# Interface mutations in a minibinder against a bacterial luciferase family protein

Target, a bacterial luciferase family protein from Pseudomonadota (possibly a single domain): MSYQLSVLDKCPVNEGETATDALQRVAGLAQAAERWGYRRFWLAEHHNTSGLASPSPEILIAWVLAQTKHLKVGSGGVMLQHYSPYKVAENFNLLATLAPGRVDLGVGKAPGGLPLSTKALQAAQDPDKQGTFASQLQSLDSFLQHPGHPSQDEPGLRATPLPGRTADKYLLGASTDSAALASSLGWNFCLCRTSER

Starting minibinder, 77 residues: SDQKVTISEDDDGNLVIIVIEGDRVDVYRFPGEDSVDKLYFMMPYVRLPAIILIIEVEGKTVIIEVDDDGNLVATVI

In silico complex, binder last:
């Protein structure tokens, strides 16, 4: 029998600790997890939450990748509702270019915070063009598949740099509808008790 | 929340995780050298709120975390 070990780090800021202390610990824990033979180290996304220091997992993924050698590092997950699928694809194509074969893209439906931060994050969005979560995920998947892969509306638009191997793709969710969506796109599905995993 | 989670080593050196909830007992066995040490080194970090250990074994996922009351909790998926 074999098993695989992974960590989801929400980047807590403990009592008496600064956010700087907590973020330095993230890299140290990832290095320790790698030495102990863990397969994956994922960073969550939370906004306007004083006890959690990870609003932008793509930045912390780069920080951890630069300080590890073979550990798979990823998001657990990107709160896609807040962002252009194109920008998410750019970030993860960049990460996959920097560290081939080592990047996981986990995506979640949750907002990662209370309504005040959601309002701030989405303030520049055109609500008429936001679409459904399923359409956002399909758009993201389209940008990730191939250099020059035609988007349905923008055939010349690419999420550069174009990596030789894209990030491994995971949808985080708790419903049969989410599992079916992941299956239809060929994404891995991570069942979680909370949508913020 | 009446769940009890234990992590131990059997006589053959396998890591064993036992999850007890009421009358239900689930036993997960992980063959391999250093399996107990891998989990024991991580456990102090898991006891920090919001650091979550994830174990994929026998087609199942075991999630180990600390709840709001400070108790170690396992969720099996």

The site comprised the target's N-terminal strand (Tyr3 to Asp9), the loop after it, and a helix bearing Leu29, Ala33 and Trp36, followed by Tyr38. The binder's fourth strand paired with the target strand through backbone hydrogen bonds, while the binder's helix lay across target Tyr3, Leu5, Leu29 and Trp36.

All structures and binding outcomes here were predicted, not measured. Each design was made from, and compared with, the best one up to that point, termed the baseline.

## The binder's strands and helix

The Leu53Ala design's affinity for the target was estimated to be far lower than that of the baseline. Leu53, in the binder's pairing strand, had rested against target Tyr38, and with alanine no reliable complex was obtained. Shortening the side chain probably left a gap beside the aromatic ring.

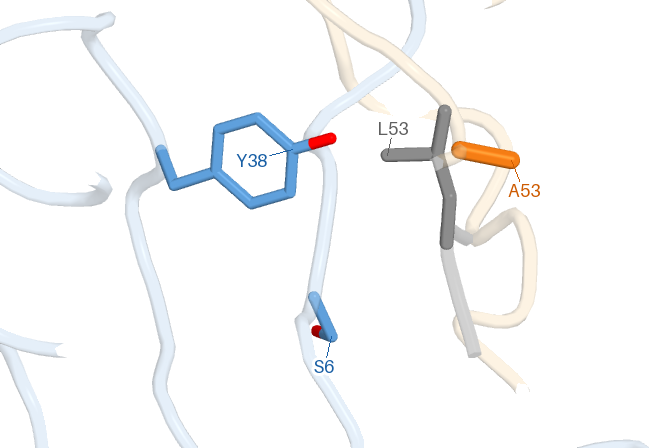
Leu53Ala near target Ser6 and Tyr38, with the old side chain in gray, the new one in orange and target residues in blue. These views use one predicted model apiece and draw its polar contacts as dashes; the text counts only contacts that most of the models share.

For Phe30Ile+Ile51Arg, the takeaway was that predicted binding deteriorated sharply. Binder Phe30, in the third strand, had contacted target Tyr3, and Ile51, in the pairing strand, had met target Asp9, Pro12 and Leu29. The mutant could not be placed with confidence. A charge beside proline and leucine may have been costly, although the two mutations were not separated.

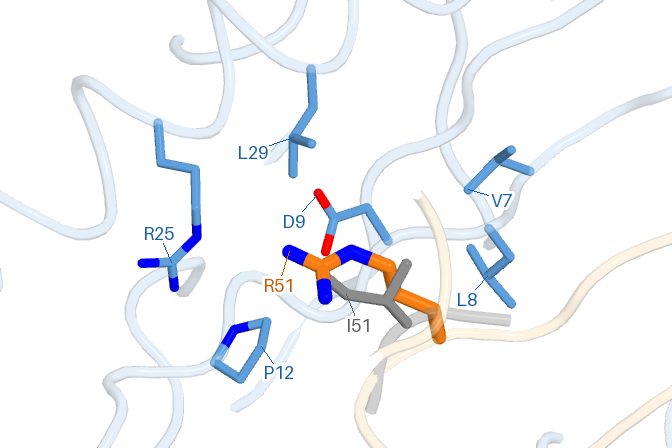
Ile51Arg among target residues including Asp9, Pro12, Arg25 and Leu29.

Phe30Arg was predicted to destabilize the complex. It removed the binder ring that had lain against target Tyr3, and the binding mode became uncertain. A flexible, charged side chain was presumably a poor substitute for that nonpolar surface.

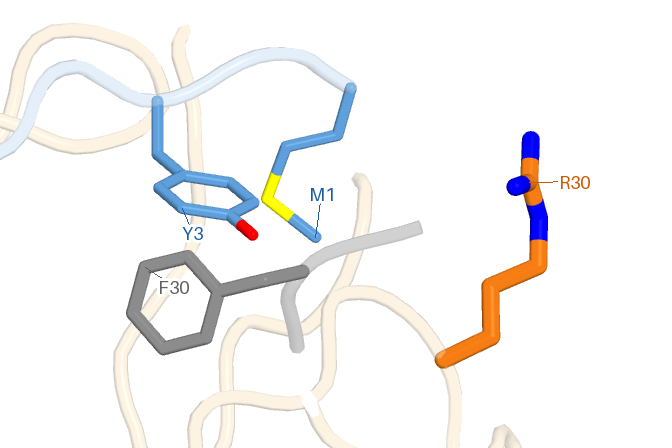
Phe30Arg laid onto the baseline pose, with target Met1 and Tyr3.

There was reason to expect that Lys38Val made binding much weaker. From the binder helix, Lys38 had packed against target Leu5 and Trp36 and formed a backbone hydrogen bond to target Tyr38. No dependable arrangement emerged with valine, which lacks lysine's long aliphatic stem and polar tip and is less suited to a helix. Any of these differences could have contributed.

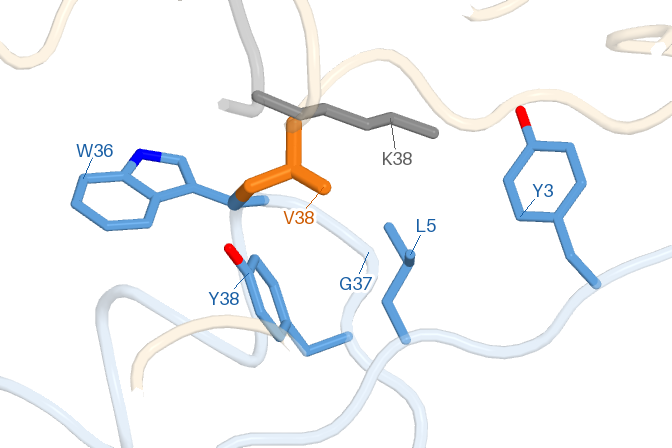
Lys38Val with target Tyr3, Leu5, Trp36, Gly37 and Tyr38.

With Tyr45Arg included, the binder was expected to underperform the baseline by a wide margin. Tyr45, farther along the binder helix, had covered target Leu29, whereas the arginine design had no well-defined position on the target. This hydrophobic patch appeared to suit a ring better than a charged group.

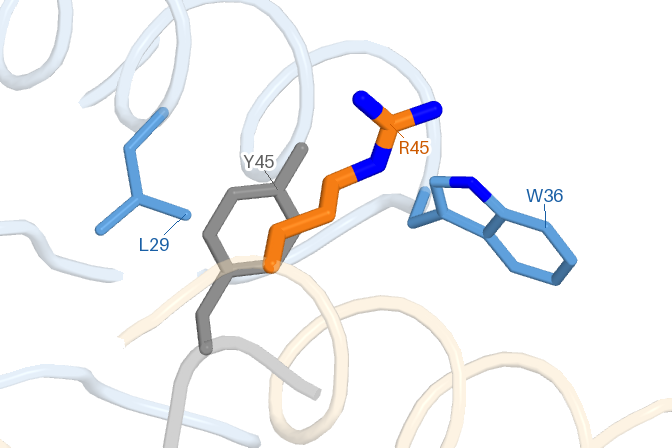
Tyr45Arg beside target Leu29 and Trp36.

## The strand pairing

The affinity of the Met42Ser+Ile52Ala design was estimated to be far below the baseline's. Met42 had reached from the binder helix to target Val7, Leu29, Trp36 and Tyr38, while binder Ile52 had both packed against target Leu8 and paired with its backbone. No trustworthy complex resulted. Both mutations removed nonpolar bulk, a plausible cause, but their shares of the loss were unknown.

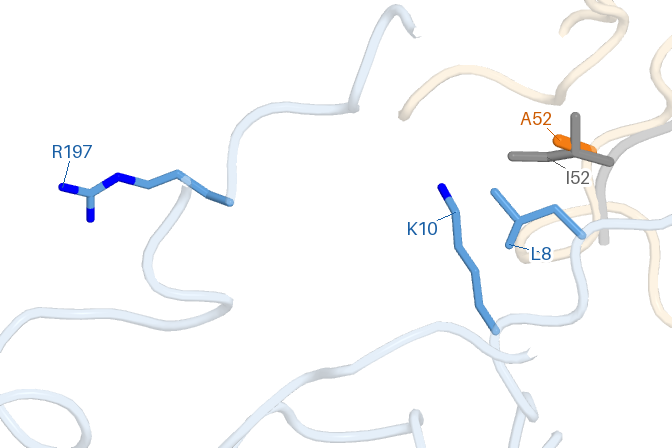
Ile52Ala with target Leu8, Lys10 and Arg197.

For Ile54Arg, modelled binding deteriorated severely. Binder Ile54 had lain against target Ser6 and shared a backbone hydrogen bond with it, and after the mutation the binder could not be reliably positioned. Arginine can make the same backbone bond, so the difficulty probably lay in accommodating its length and charge where the strands met.

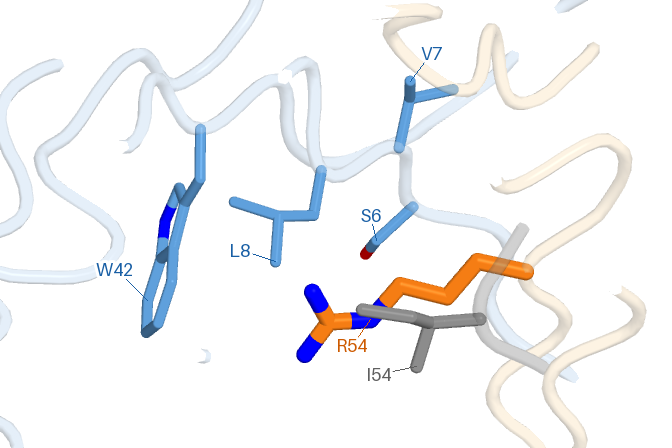
Ile54Arg laid onto the baseline pose, with target Ser6, Val7, Leu8 and Trp42.

Leu53Asn+Ile63Met was predicted to destabilize the complex greatly. Binder Leu53 had contacted target Tyr38, whereas Ile63, in the fifth strand, had no consistent target partner. The mutant's placement was uncertain. Together with Leu53Ala, this suggested a need for a sizeable nonpolar residue at position 53, although an effect of Met63 on the binder's fold could not be excluded.

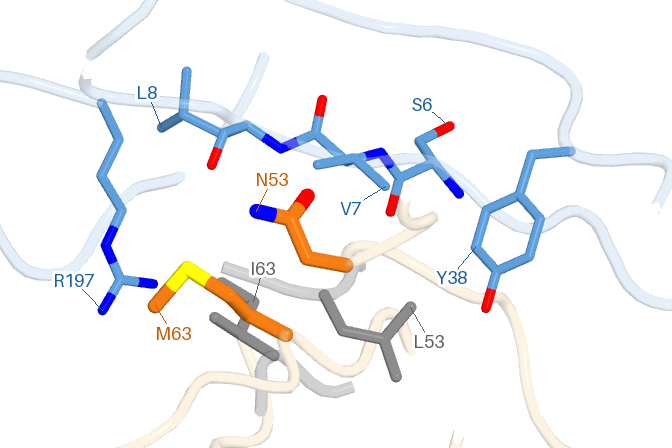
Leu53Asn+Ile63Met laid onto the baseline pose, with target Ser6, Val7, Leu8, Tyr38 and Arg197.

There was reason to expect that Ala50Gly+Ile54Leu made binding much stronger, and this design replaced the starting sequence as the baseline. In the binder loop before the pairing strand, Gly50 kept the backbone hydrogen bond to target Lys10 but gave up alanine's packing against Lys10 and Pro12. Binder Leu54 preserved both interactions with target Ser6 and also reached Val7. Glycine's backbone freedom or leucine's different branching may have eased the pairing, but neither was tested alone.

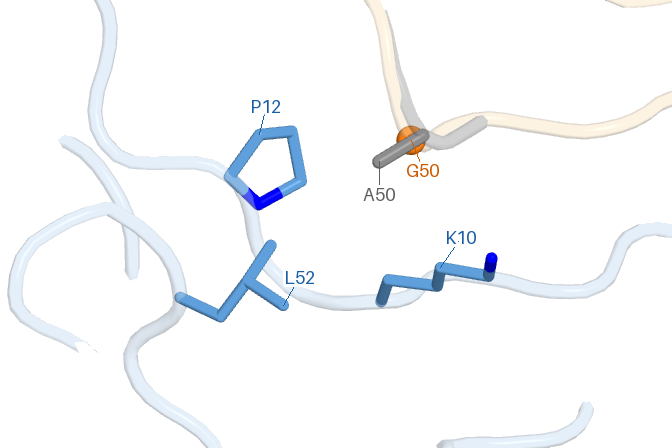
Ala50Gly with target Lys10, Pro12 and Leu52.

## The surface around target Tyr3 and Leu5

With Ser35Leu included, the binder was expected to outbind the baseline, and the mutation was carried forward. Ser35, early in the binder helix, had touched target Tyr3 and hydrogen-bonded to it. Leucine gave up that bond but packed against both Tyr3 and Leu5. Target Tyr3 also gained a backbone hydrogen bond from binder Glu33, along with packing and a hydrogen bond from binder Lys38. These gains apparently outweighed the contacts that binder Phe30, Asp37 and Met42 lost with target Tyr3, Trp36 and Val7, respectively.

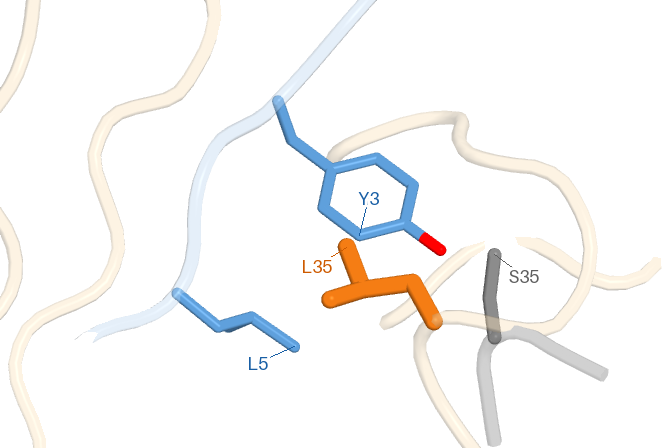
Ser35Leu beside target Tyr3 and Leu5.

The Leu35Val+Leu54Met design's affinity was estimated to be much lower than that of the new baseline. Binder Val35 still touched target Tyr3 but no longer reached Leu5, and binder Lys38 stopped packing against Tyr3. Met54 retained the backbone bond to target Ser6, which was Leu54's only steady contact in this baseline, and added packing against Ser6 and Leu8. Poorer coverage of Tyr3 and Leu5 may have outweighed that addition, though methionine could have carried its own cost.

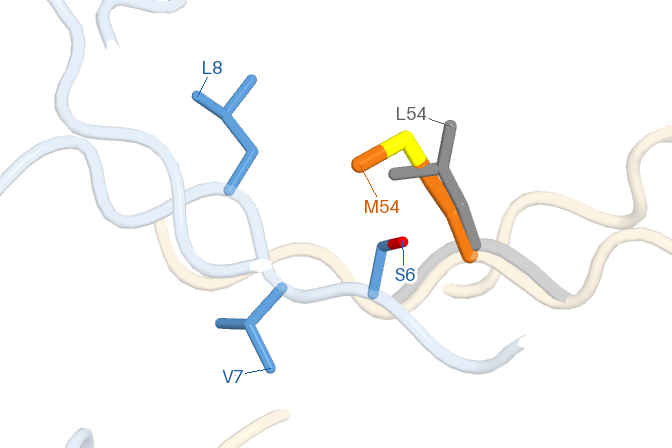
Leu54Met along target Ser6, Val7 and Leu8.

For Asp34Pro+Asp68Pro, predicted binding deteriorated markedly. Of these two binder loop residues, Asp34 had only grazed target Tyr3 and Asp68 had made no lasting target contact. Neither proline engaged the target steadily. Binder Glu33 lost its backbone hydrogen bond to Tyr3, although Met42 regained target Val7. Proline restricts the backbone and may have distorted either loop.

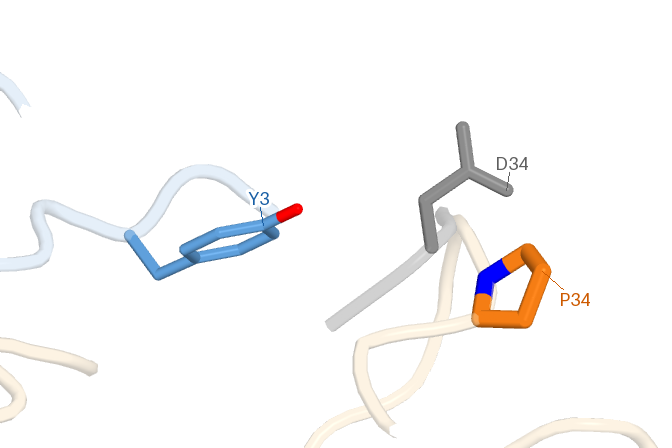
Asp34Pro near target Tyr3.

Leu35His+Met42Arg was computed to destabilize the complex substantially. Binder Leu35 had covered target Tyr3 and Leu5, and Met42 had met target Leu29, Ala33 and Tyr38. The binder shifted, leaving both new residues against target Trp36 alone. Binder Phe30 picked up target Met1 and Tyr3, and Leu39 picked up Trp36, but Glu33 and Lys38 lost their interactions with Tyr3. The rearrangement suggested that the two hydrophobic sites did not readily accept this polar pair.

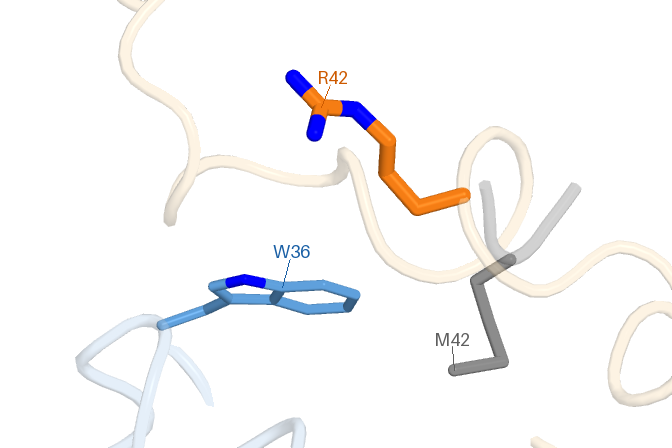
Met42Arg near target Trp36, with the baseline binder laid onto the new pose.

With Ile55Arg+Ile77Gly included, the binder was expected to fall far short of the baseline. Ile55, in the pairing strand, had rested on target Leu5, and the binder's C-terminal Ile77 on target Leu191. No convincing bound arrangement remained. A charge at one leucine contact, a missing side chain at the other, or both could have been responsible.

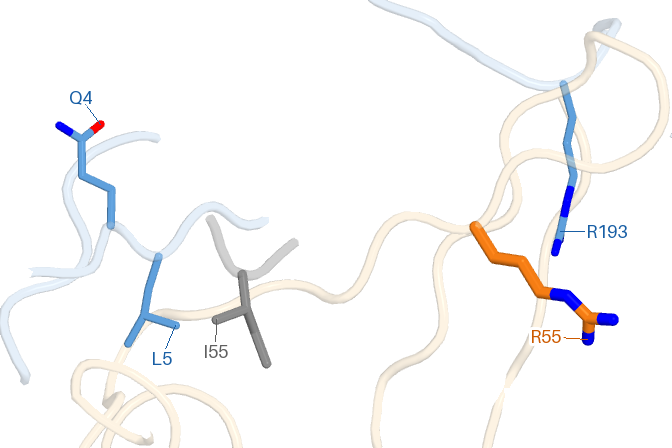
Ile55Arg laid onto the baseline pose, with target Gln4, Leu5 and Arg193.

## The binder loop and the Trp36 side of the site

The Glu33Met design's affinity was estimated to be far lower than the baseline's. This binder loop residue exchanged its backbone hydrogen bond to target Tyr3 for packing against the same residue. Nonpolar contact seemed an inadequate replacement for the polar interaction, although so local a change did not fully explain the size of the loss.

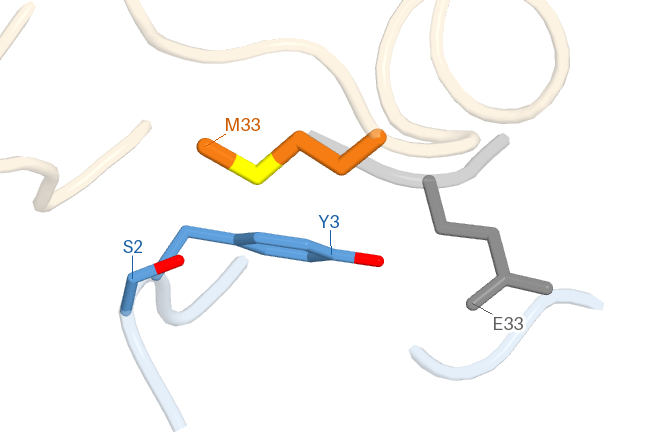
Glu33Met with target Ser2 and Tyr3.

For Pro31Ser+Phe41Leu, predicted binding improved, and both mutations were retained. In the binder loop, Pro31 had brushed target Tyr3, while Ser31 brushed Ser2. In the helix, Phe41 had contacted target Ala32 and Trp36, and Leu41 kept only Trp36. Binder Leu39 and Met42 gained packing against target Leu5 and Val7, respectively, while Leu48 lost target Arg25. A smaller side chain or a more flexible loop may have let the helix settle better, but neither mutation could be credited alone.

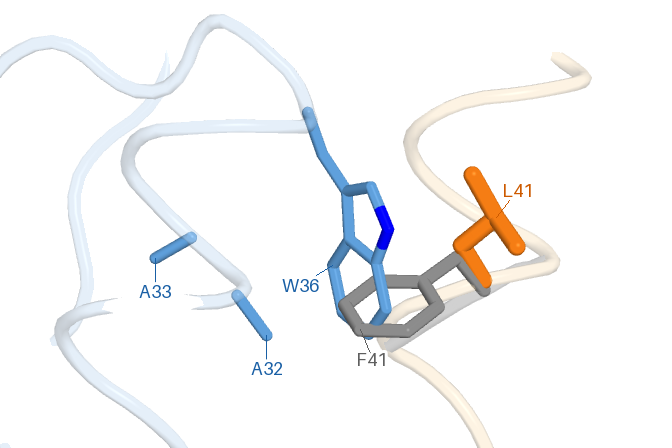
Phe41Leu beside target Ala32, Ala33 and Trp36.

## The whole interface

The best design overall was Pro31Ser+Ser35Leu+Phe41Leu+Ala50Gly+Ile54Leu. It was predicted to bind far better than the starting design, and its interface was modelled with confidence.

Final sequence: SDQKVTISEDDDGNLVIIVIEGDRVDVYRFSGEDLVDKLYLMMPYVRLPGIILLIEVEGKTVIIEVDDDGNLVATVI

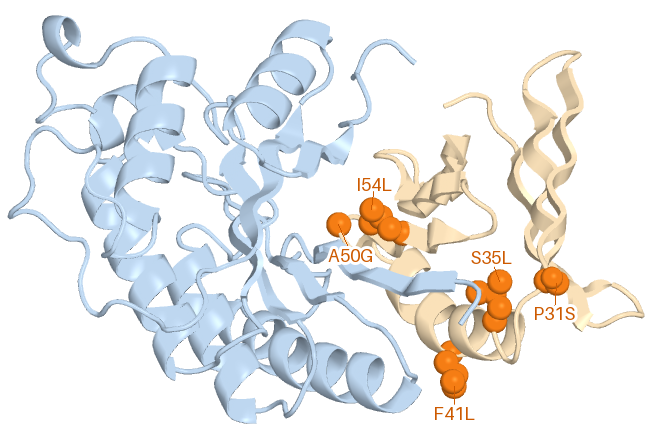
The final complex, with the target in pale blue, the binder in pale orange and side chains that differ from the start as orange spheres.

The predictions favored a binder that paired with the target's N-terminal strand and the adjoining loop, with backbone hydrogen bonds from binder positions 50, 52, 54 and 56 to target Lys10, Leu8, Ser6 and Gln4. Sizeable aliphatic side chains were preferred at binder positions 51 to 55, and glycine at 50 was favored in combination with leucine at 54. Near the C-terminus, binder Thr75 hydrogen-bonded to target Arg193, and Ile77 met Leu191.

On the binder helix, the predictions favored leucine at 35 to span target Tyr3 and Leu5, lysine at 38 to combine packing with hydrogen bonding, methionine at 42 to fill the hydrophobic patch around target Leu29 and Trp36, and tyrosine at 45 beside it. Leucine at 41 was favored together with serine at loop position 31, and glutamate at 33 supplied a polar link to target Tyr3.

The predictions disfavored every design that placed arginine at a nonpolar contact (binder positions 30, 42, 45, 51, 54 and 55), although several also carried a second mutation. They likewise argued against shortening Leu53 or Lys38, against methionine at 33, and against the pair of loop prolines at 34 and 68.